Target, a bacterial DUF59 domain-containing protein: MSEEIKPGEDVEQSTEAVAEEVPPVSDVSTEEATAAASETPTAGSDLSDEELETNIVEMIKTVYDPEIPVNVYDLGLIYAIRINPDRTVNIRMTLTAPNCPAAGFLPGQVEQRVRTMDEVTDAEVELTFDPPYHPDMMSEEAKLELGFL

Starting design, a 94-residue minibinder: SRAAMELVDRHMRNVEEHHERHGGQLKELRRMLREHPGEVDPDEAQEFLQRIHEEMERLVRETLREYRRFSPRQREEFEQEHRRRMREFFRRHP

The two are predicted to dock like this:
Amino acid sequence: MSEEIKPGEDVEQSTEAVAEEVPPVSDVSTEEATAAASETPTAGSDLSDEELETNIVEMIKTVYDPEIPVNVYDLGLIYAIRINPDRTVNIRMTLTAPNCPAAGFLPGQVEQRVRTMDEVTDAEVELTFDPPYHPDMMSEEAKLELGFL
Amino acid sequence: SRAAMELVDRHMRNVEEHHERHGGQLKELRRMLREHPGEVDPDEAQEFLQRIHEEMERLVRETLREYRRFSPRQREEFEQEHRRRMREFFRRHP
């Protein structure tokens, strides 16, 4: 597993409270399976965990919040992405507000989009409101669009 | 500074024009998701949201490119006025 590598660029954990191991350079699980273990083939390709996480993030960026029409990743709704050794993926995410019925389909959409990836064997999304969402979790692009910059 | 205010003005024109083109449809989608969620095809909703947002994302990236070249003082001036204009925008378009 190694790490929950950081997402793209703009939201590098400045907004994340959870153990996201995306930031630097790069993950496999605690078995000190060395960085060399990072060459383990994936289910659909020979991607490193870092490359796979990048692709997962790009897939998550295809999912948009209807209340704030910005993708869920740039809004800071994704708290953690964990790639397991068998290439199943666990995602923790939130919504901008706990009682927003218009956004209730988002966790299912994130889950389904990641499941379509050939490199991923399965995906599960956990919806959480702990920690509560805060606008500082947004990417710089989202902040500019919404006036929080 | 004049550069910071001109950038805010241009960005806010982009925001207003984008809202004029898409705001009505977006408001209706939100209503349907709230009141009749089972009648909304999630993939169609995502295609619409993606379409309207890709346009704005391009404009936002152009604004950020110029903003990132500003001095810290110019950025602060941009941020203060932008925040004020966005609060006014959201008040007009709840």

The site on the target has three parts: a loop carrying Y64, P66, E67 and P69; a helical surface including F105, Q109 and R113; and the C-terminal stretch, where acidic E140 and E141 precede hydrophobic L144, L146 and L149. Binder helix 1 mainly meets the loop and the surface around F105, helix 2 runs across the site, and helix 3 faces the target's C-terminal residues.

All structures and binding outcomes here are computed predictions, and none comes from an experiment. Each mutant is made from and compared with the reference, the best design so far, which is initially the starting design. Mutations always refer to the binder.

## Mutant 1: F90→L

F90→L is predicted to be tolerated, with binding about unchanged. On helix 3, phenylalanine rests against target L146, which the smaller leucine only grazes. This contact appears to contribute little, and the reference keeps F90.

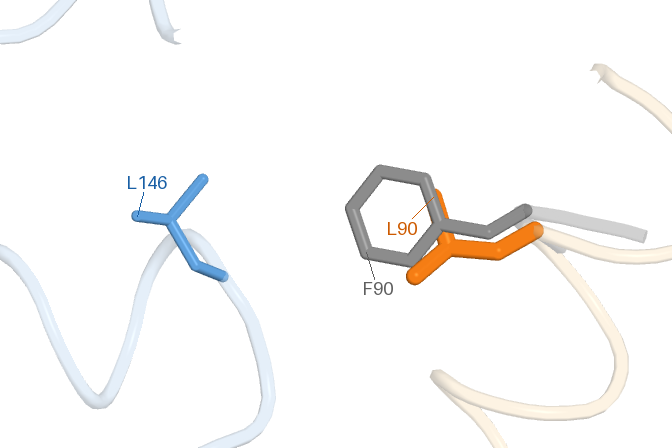
F90→L beside target L146, with the old side chain in gray, the new one in orange and target residues in blue. The close-ups each come from a single predicted structure, whose polar contacts are dashed; a bond that most other predictions lack is treated as absent in the text.

## Mutant 2: L26→Y

With L26→Y, predicted affinity stays about level. Leucine on helix 1 scarcely reaches target P66 and P69. Tyrosine lies against P69 and hydrogen-bonds to the backbone of P66 and E67, while binder R30 loses its bonds to the same residues. One donor seems to replace another for no net gain, and the mutation is not kept.

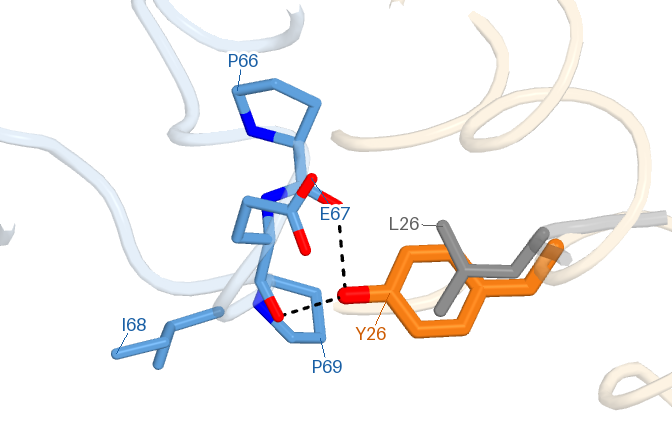
L26→Y with target P66, E67, I68 and P69.

## Mutant 3: L49→K and E57→H

Together, L49→K and E57→H leave computed binding essentially unchanged. On helix 2, lysine gives up most of leucine's packing against target Y64 and P66. Histidine removes a negative charge near target D74 and contacts target E141. Elsewhere, binder H53 gains hydrogen bonds while R30 and L33 lose some contacts. Gains and losses may cancel, and neither mutation is carried forward.

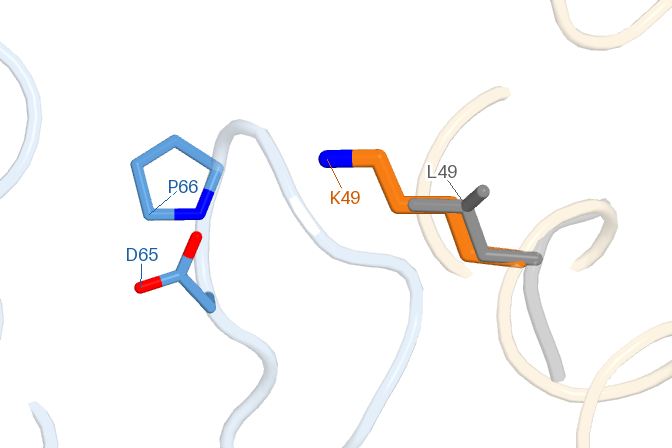
L49→K near target D65 and P66, with the old binder superimposed on the new pose.

## Mutant 4: R30→M and L49→I

The mutant combining R30→M and L49→I is predicted to bind far more weakly. Arginine on helix 1 hydrogen-bonds to the backbone of target P66 and E67; methionine touches these residues but has no side-chain donor. Isoleucine preserves leucine's contacts with target Y64 and P66 and adds P69. The lost hydrogen bonds are a plausible cause, although this pair cannot separate the two effects. Both mutations are dropped.

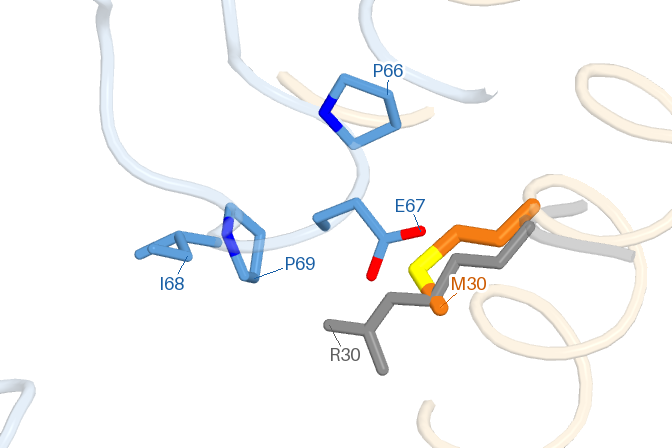
R30→M with target P66, E67, I68 and P69.

## Mutant 5: F90→A

F90→A makes little difference to predicted affinity. Alanine loses the ring's contact with target L146 and forms no lasting replacement. As with leucine, the result suggests that a large side chain is dispensable here. The reference is unchanged.

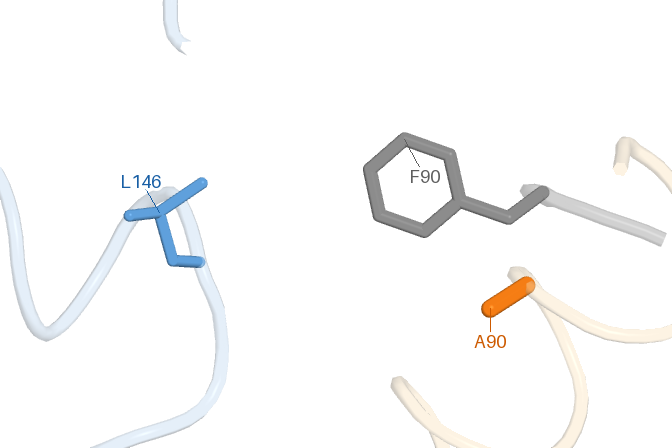
F90→A beside target L146.

## Mutant 6: R30→E

Computed binding goes down sharply with R30→E, which is rejected. The mutant cannot be placed reliably on the target, so its contacts are unknown. Glutamate cannot donate arginine's hydrogen bonds to the target loop, and its charge would probably be repelled by target E67.

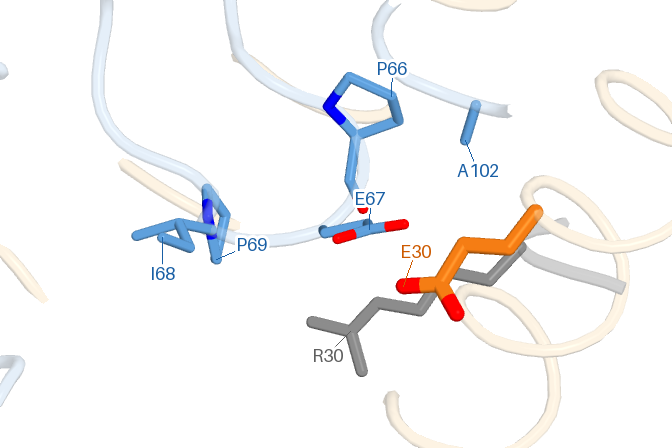
R30→E with target P66, E67, I68, P69 and A102.

## Mutant 7: Y67→M and H82→F

The pair Y67→M and H82→F is predicted to be severely damaging. In the reference, Y67 on helix 2 lies against target L149, while H82 on helix 3 contacts target L144 and G147 and hydrogen-bonds to the L144 backbone. Phenylalanine cannot form that bond, and methionine lacks tyrosine's flat ring. Either loss could matter, but no dependable bound structure emerges to explain the result. Neither mutation is kept.

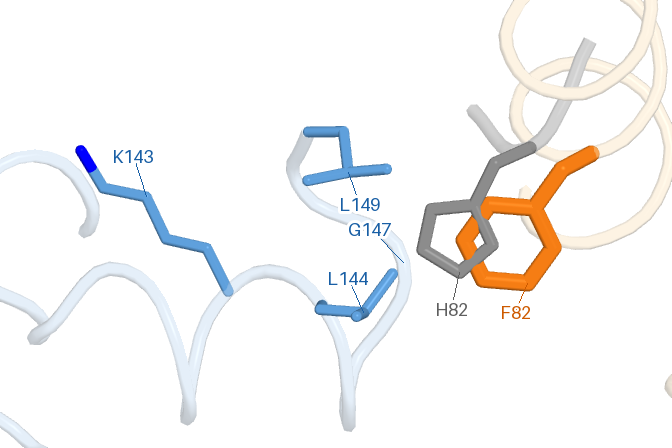
H82→F with target K143, L144, G147 and L149.

## Mutant 8: R30→W

Predicted affinity is much lower with R30→W. Tryptophan touches target E67 and A102 but does not reproduce arginine's hydrogen bonds to the loop backbone. Taken with methionine and glutamate, this suggests that a flexible, positively charged donor suits the surroundings of acidic E67. The reference retains R30.

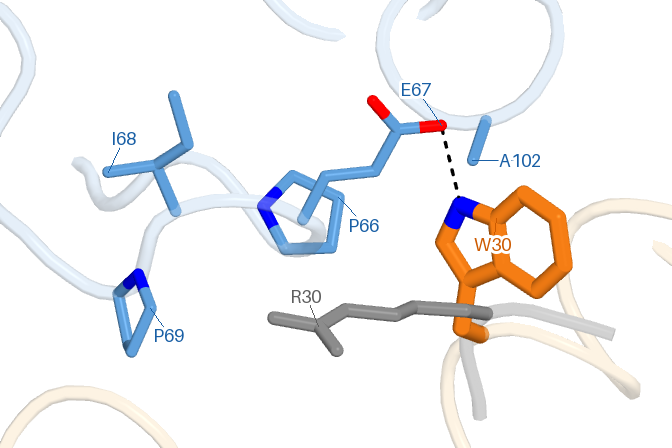
R30→W among target P66, E67, I68, P69 and A102.

## Mutant 9: Q46→M

Q46→M is predicted to be roughly neutral. Glutamine on helix 2 contacts target V63 and Y64 and hydrogen-bonds to the Y64 backbone. Methionine loses that bond but extends the packing to target F105, Q109 and R113, while binder H53 loses its bond to the target P69 backbone. Broader packing may offset the polar losses. The mutation is not adopted.

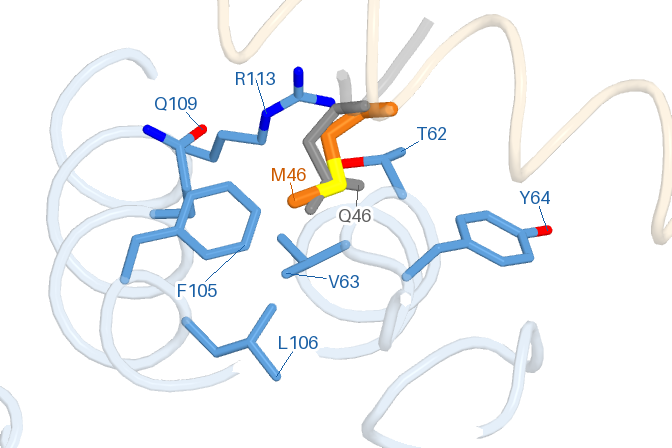
Q46→M with target residues including V63, Y64, F105, Q109 and R113.

## Mutant 10: F78→L

With F78→L, the binder is predicted to bind more weakly. The phenylalanine on helix 3 spans target L144 and L149, whereas leucine has no persistent target contact. Binder H11 and T63 also lose touch with L144, and V60 with target E141, suggesting that the ring helps seat this whole patch. F78 stays.

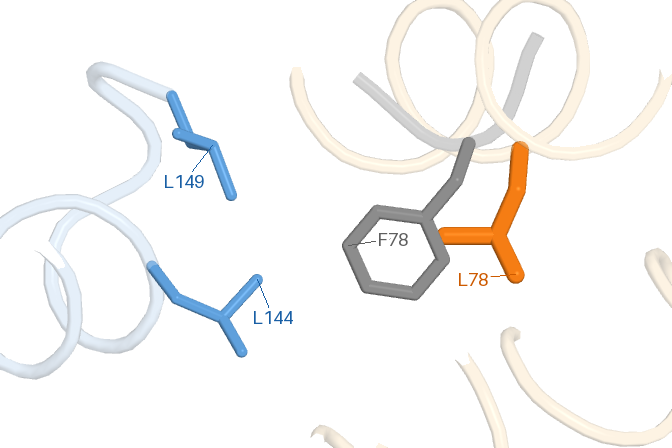
F78→L beside target L144 and L149.

## Mutant 11: L64→F

Computed binding goes down with L64→F. Leucine on helix 2 fits against target E140, E141 and L144; phenylalanine exchanges E140 for L149. Binder H11 and V60 lose packing contacts, and H53 loses its backbone hydrogen bond. The bulkier ring may disturb the fit along the interface, and the reference keeps L64.

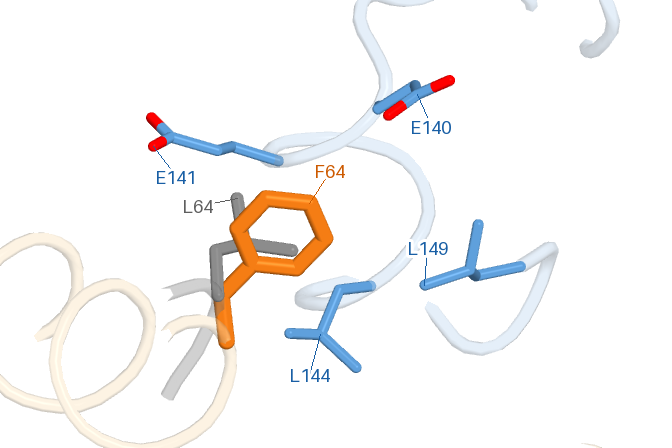
L64→F with target E140, E141, L144 and L149.

## Mutant 12: H53→M

H53→M is predicted to be advantageous, and this mutant becomes the reference. Histidine on helix 2 contacts target Y64, P69 and V70 and hydrogen-bonds to the P69 backbone. Methionine retains only the packing against Y64 and P69, and the binder shifts. Binder E57 now packs against and hydrogen-bonds to target Y64, D43 trades its salt bridge with target R113 for a hydrogen bond to Q109, and R30 loses its packing against target E67. A flexible nonpolar side chain may suit the tyrosine and proline rings, though the benefit could also come from the repositioning.

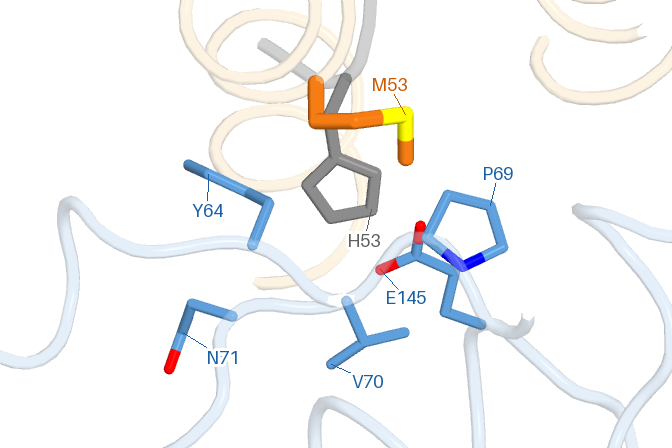
H53→M with target Y64, P69, V70, N71 and E145.

## Mutant 13: Q50→R and E79→Q

Predicted affinity is higher when Q50→R and E79→Q are added, and both join M53 in the reference. On helix 2, arginine keeps glutamine's contact with target Y64 and also reaches T62, hydrogen-bonding to its backbone despite the nearby positive charge of target R113. On helix 3, position 79 loses its charge but still touches target L149. The binder shifts again, and its D43 gains a hydrogen bond to target Q112. Arginine's reach may help, as may removing an acid near the target's C-terminus, but neither mutation is tested alone.

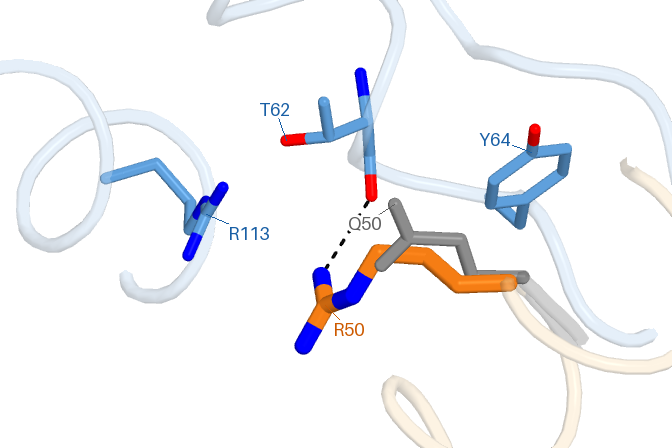
Q50→R with target T62, Y64 and R113.

## Mutant 14: E54→P

Computed binding goes up with E54→P, which is carried into the reference. Glutamate here on helix 2 has no stable target contact, and proline only brushes target Y64. Binder R50 gains packing against target R113, while R30 loses its hydrogen bonds to the target P66 and E67 backbone. These contacts do not readily explain the gain, particularly as proline usually destabilizes a helix.

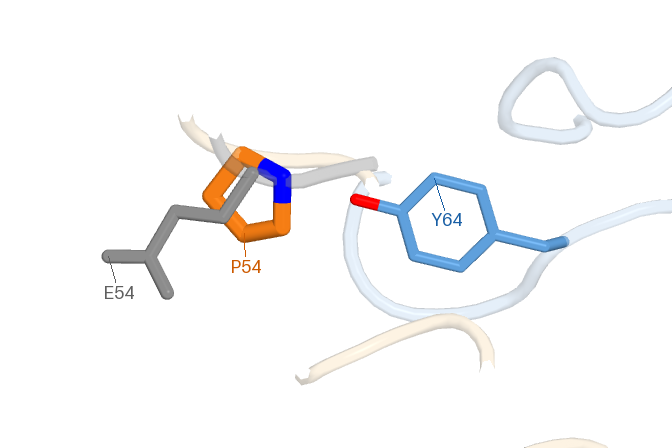
E54→P beside target Y64.

## Mutant 15: R50→L and M53→H

Combining R50→L with M53→H makes predicted affinity far lower. Leucine still touches target T62 and Y64 but loses arginine's hydrogen bond to the T62 backbone and its packing against R113. Histidine keeps the contacts with target Y64 and P69 and regains its P69 backbone bond. The earlier benefit of methionine suggests that the reversal contributes, but each mutation's share is unresolved. Neither is kept.

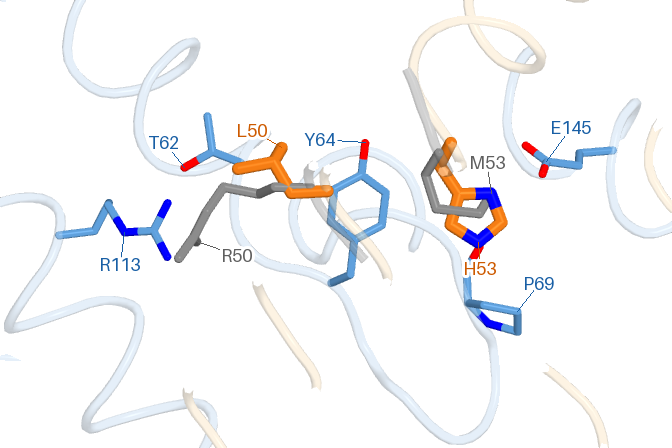
R50→L and M53→H with target T62, Y64, P69, R113 and E145.

## Final design and target preferences

The best design overall is mutant 14, which carries Q50→R, H53→M, E54→P and E79→Q. It is predicted to bind far more tightly than the starting design, and its interface is modelled with confidence.

Final sequence: SRAAMELVDRHMRNVEEHHERHGGQLKELRRMLREHPGEVDPDEAQEFLRRIMPEMERLVRETLREYRRFSPRQREEFQQEHRRRMREFFRRHP

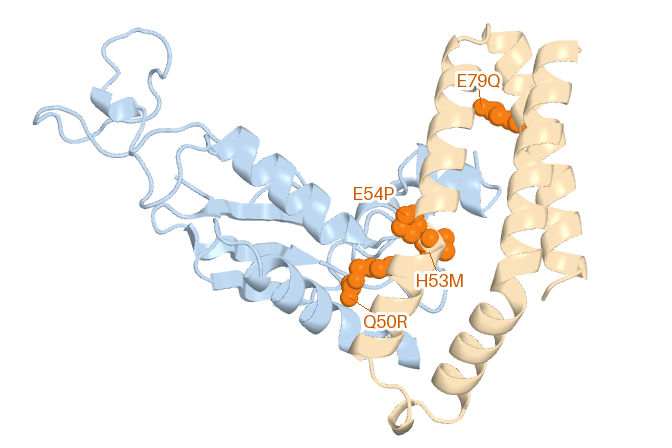
The final complex, with the target in pale blue, the binder in pale orange and side chains that differ from the start as orange spheres.

Around the target loop, the predictions favor methionine at binder position 53 against target Y64 and P69, with arginine at position 30 beside target E67. R30 lacks its backbone hydrogen bonds in the final design, so its value may lie partly in charge and reach. Arginine at position 50, which bonds to the target T62 backbone, and glutamine at 79 are supported only by paired mutations. Proline at 54 is favored in this setting but offers no general rule for helices.

At the target's C-terminal stretch, the predictions favor closely fitted hydrophobic packing around L144 and L149, with an aromatic ring at binder position 78 and leucine at 64. They also favor retaining binder Y67 and H82, which are tested only together. Binder positions 26, 46 and 90 are more permissive, and added contacts at 26 or 46 bring no predicted gain. The changes to avoid, by these predictions, are an acidic or hydrophobic residue at 30, a smaller side chain at 78, a bulkier one at 64, and the joint replacement of either Y67 and H82 or R50 and M53.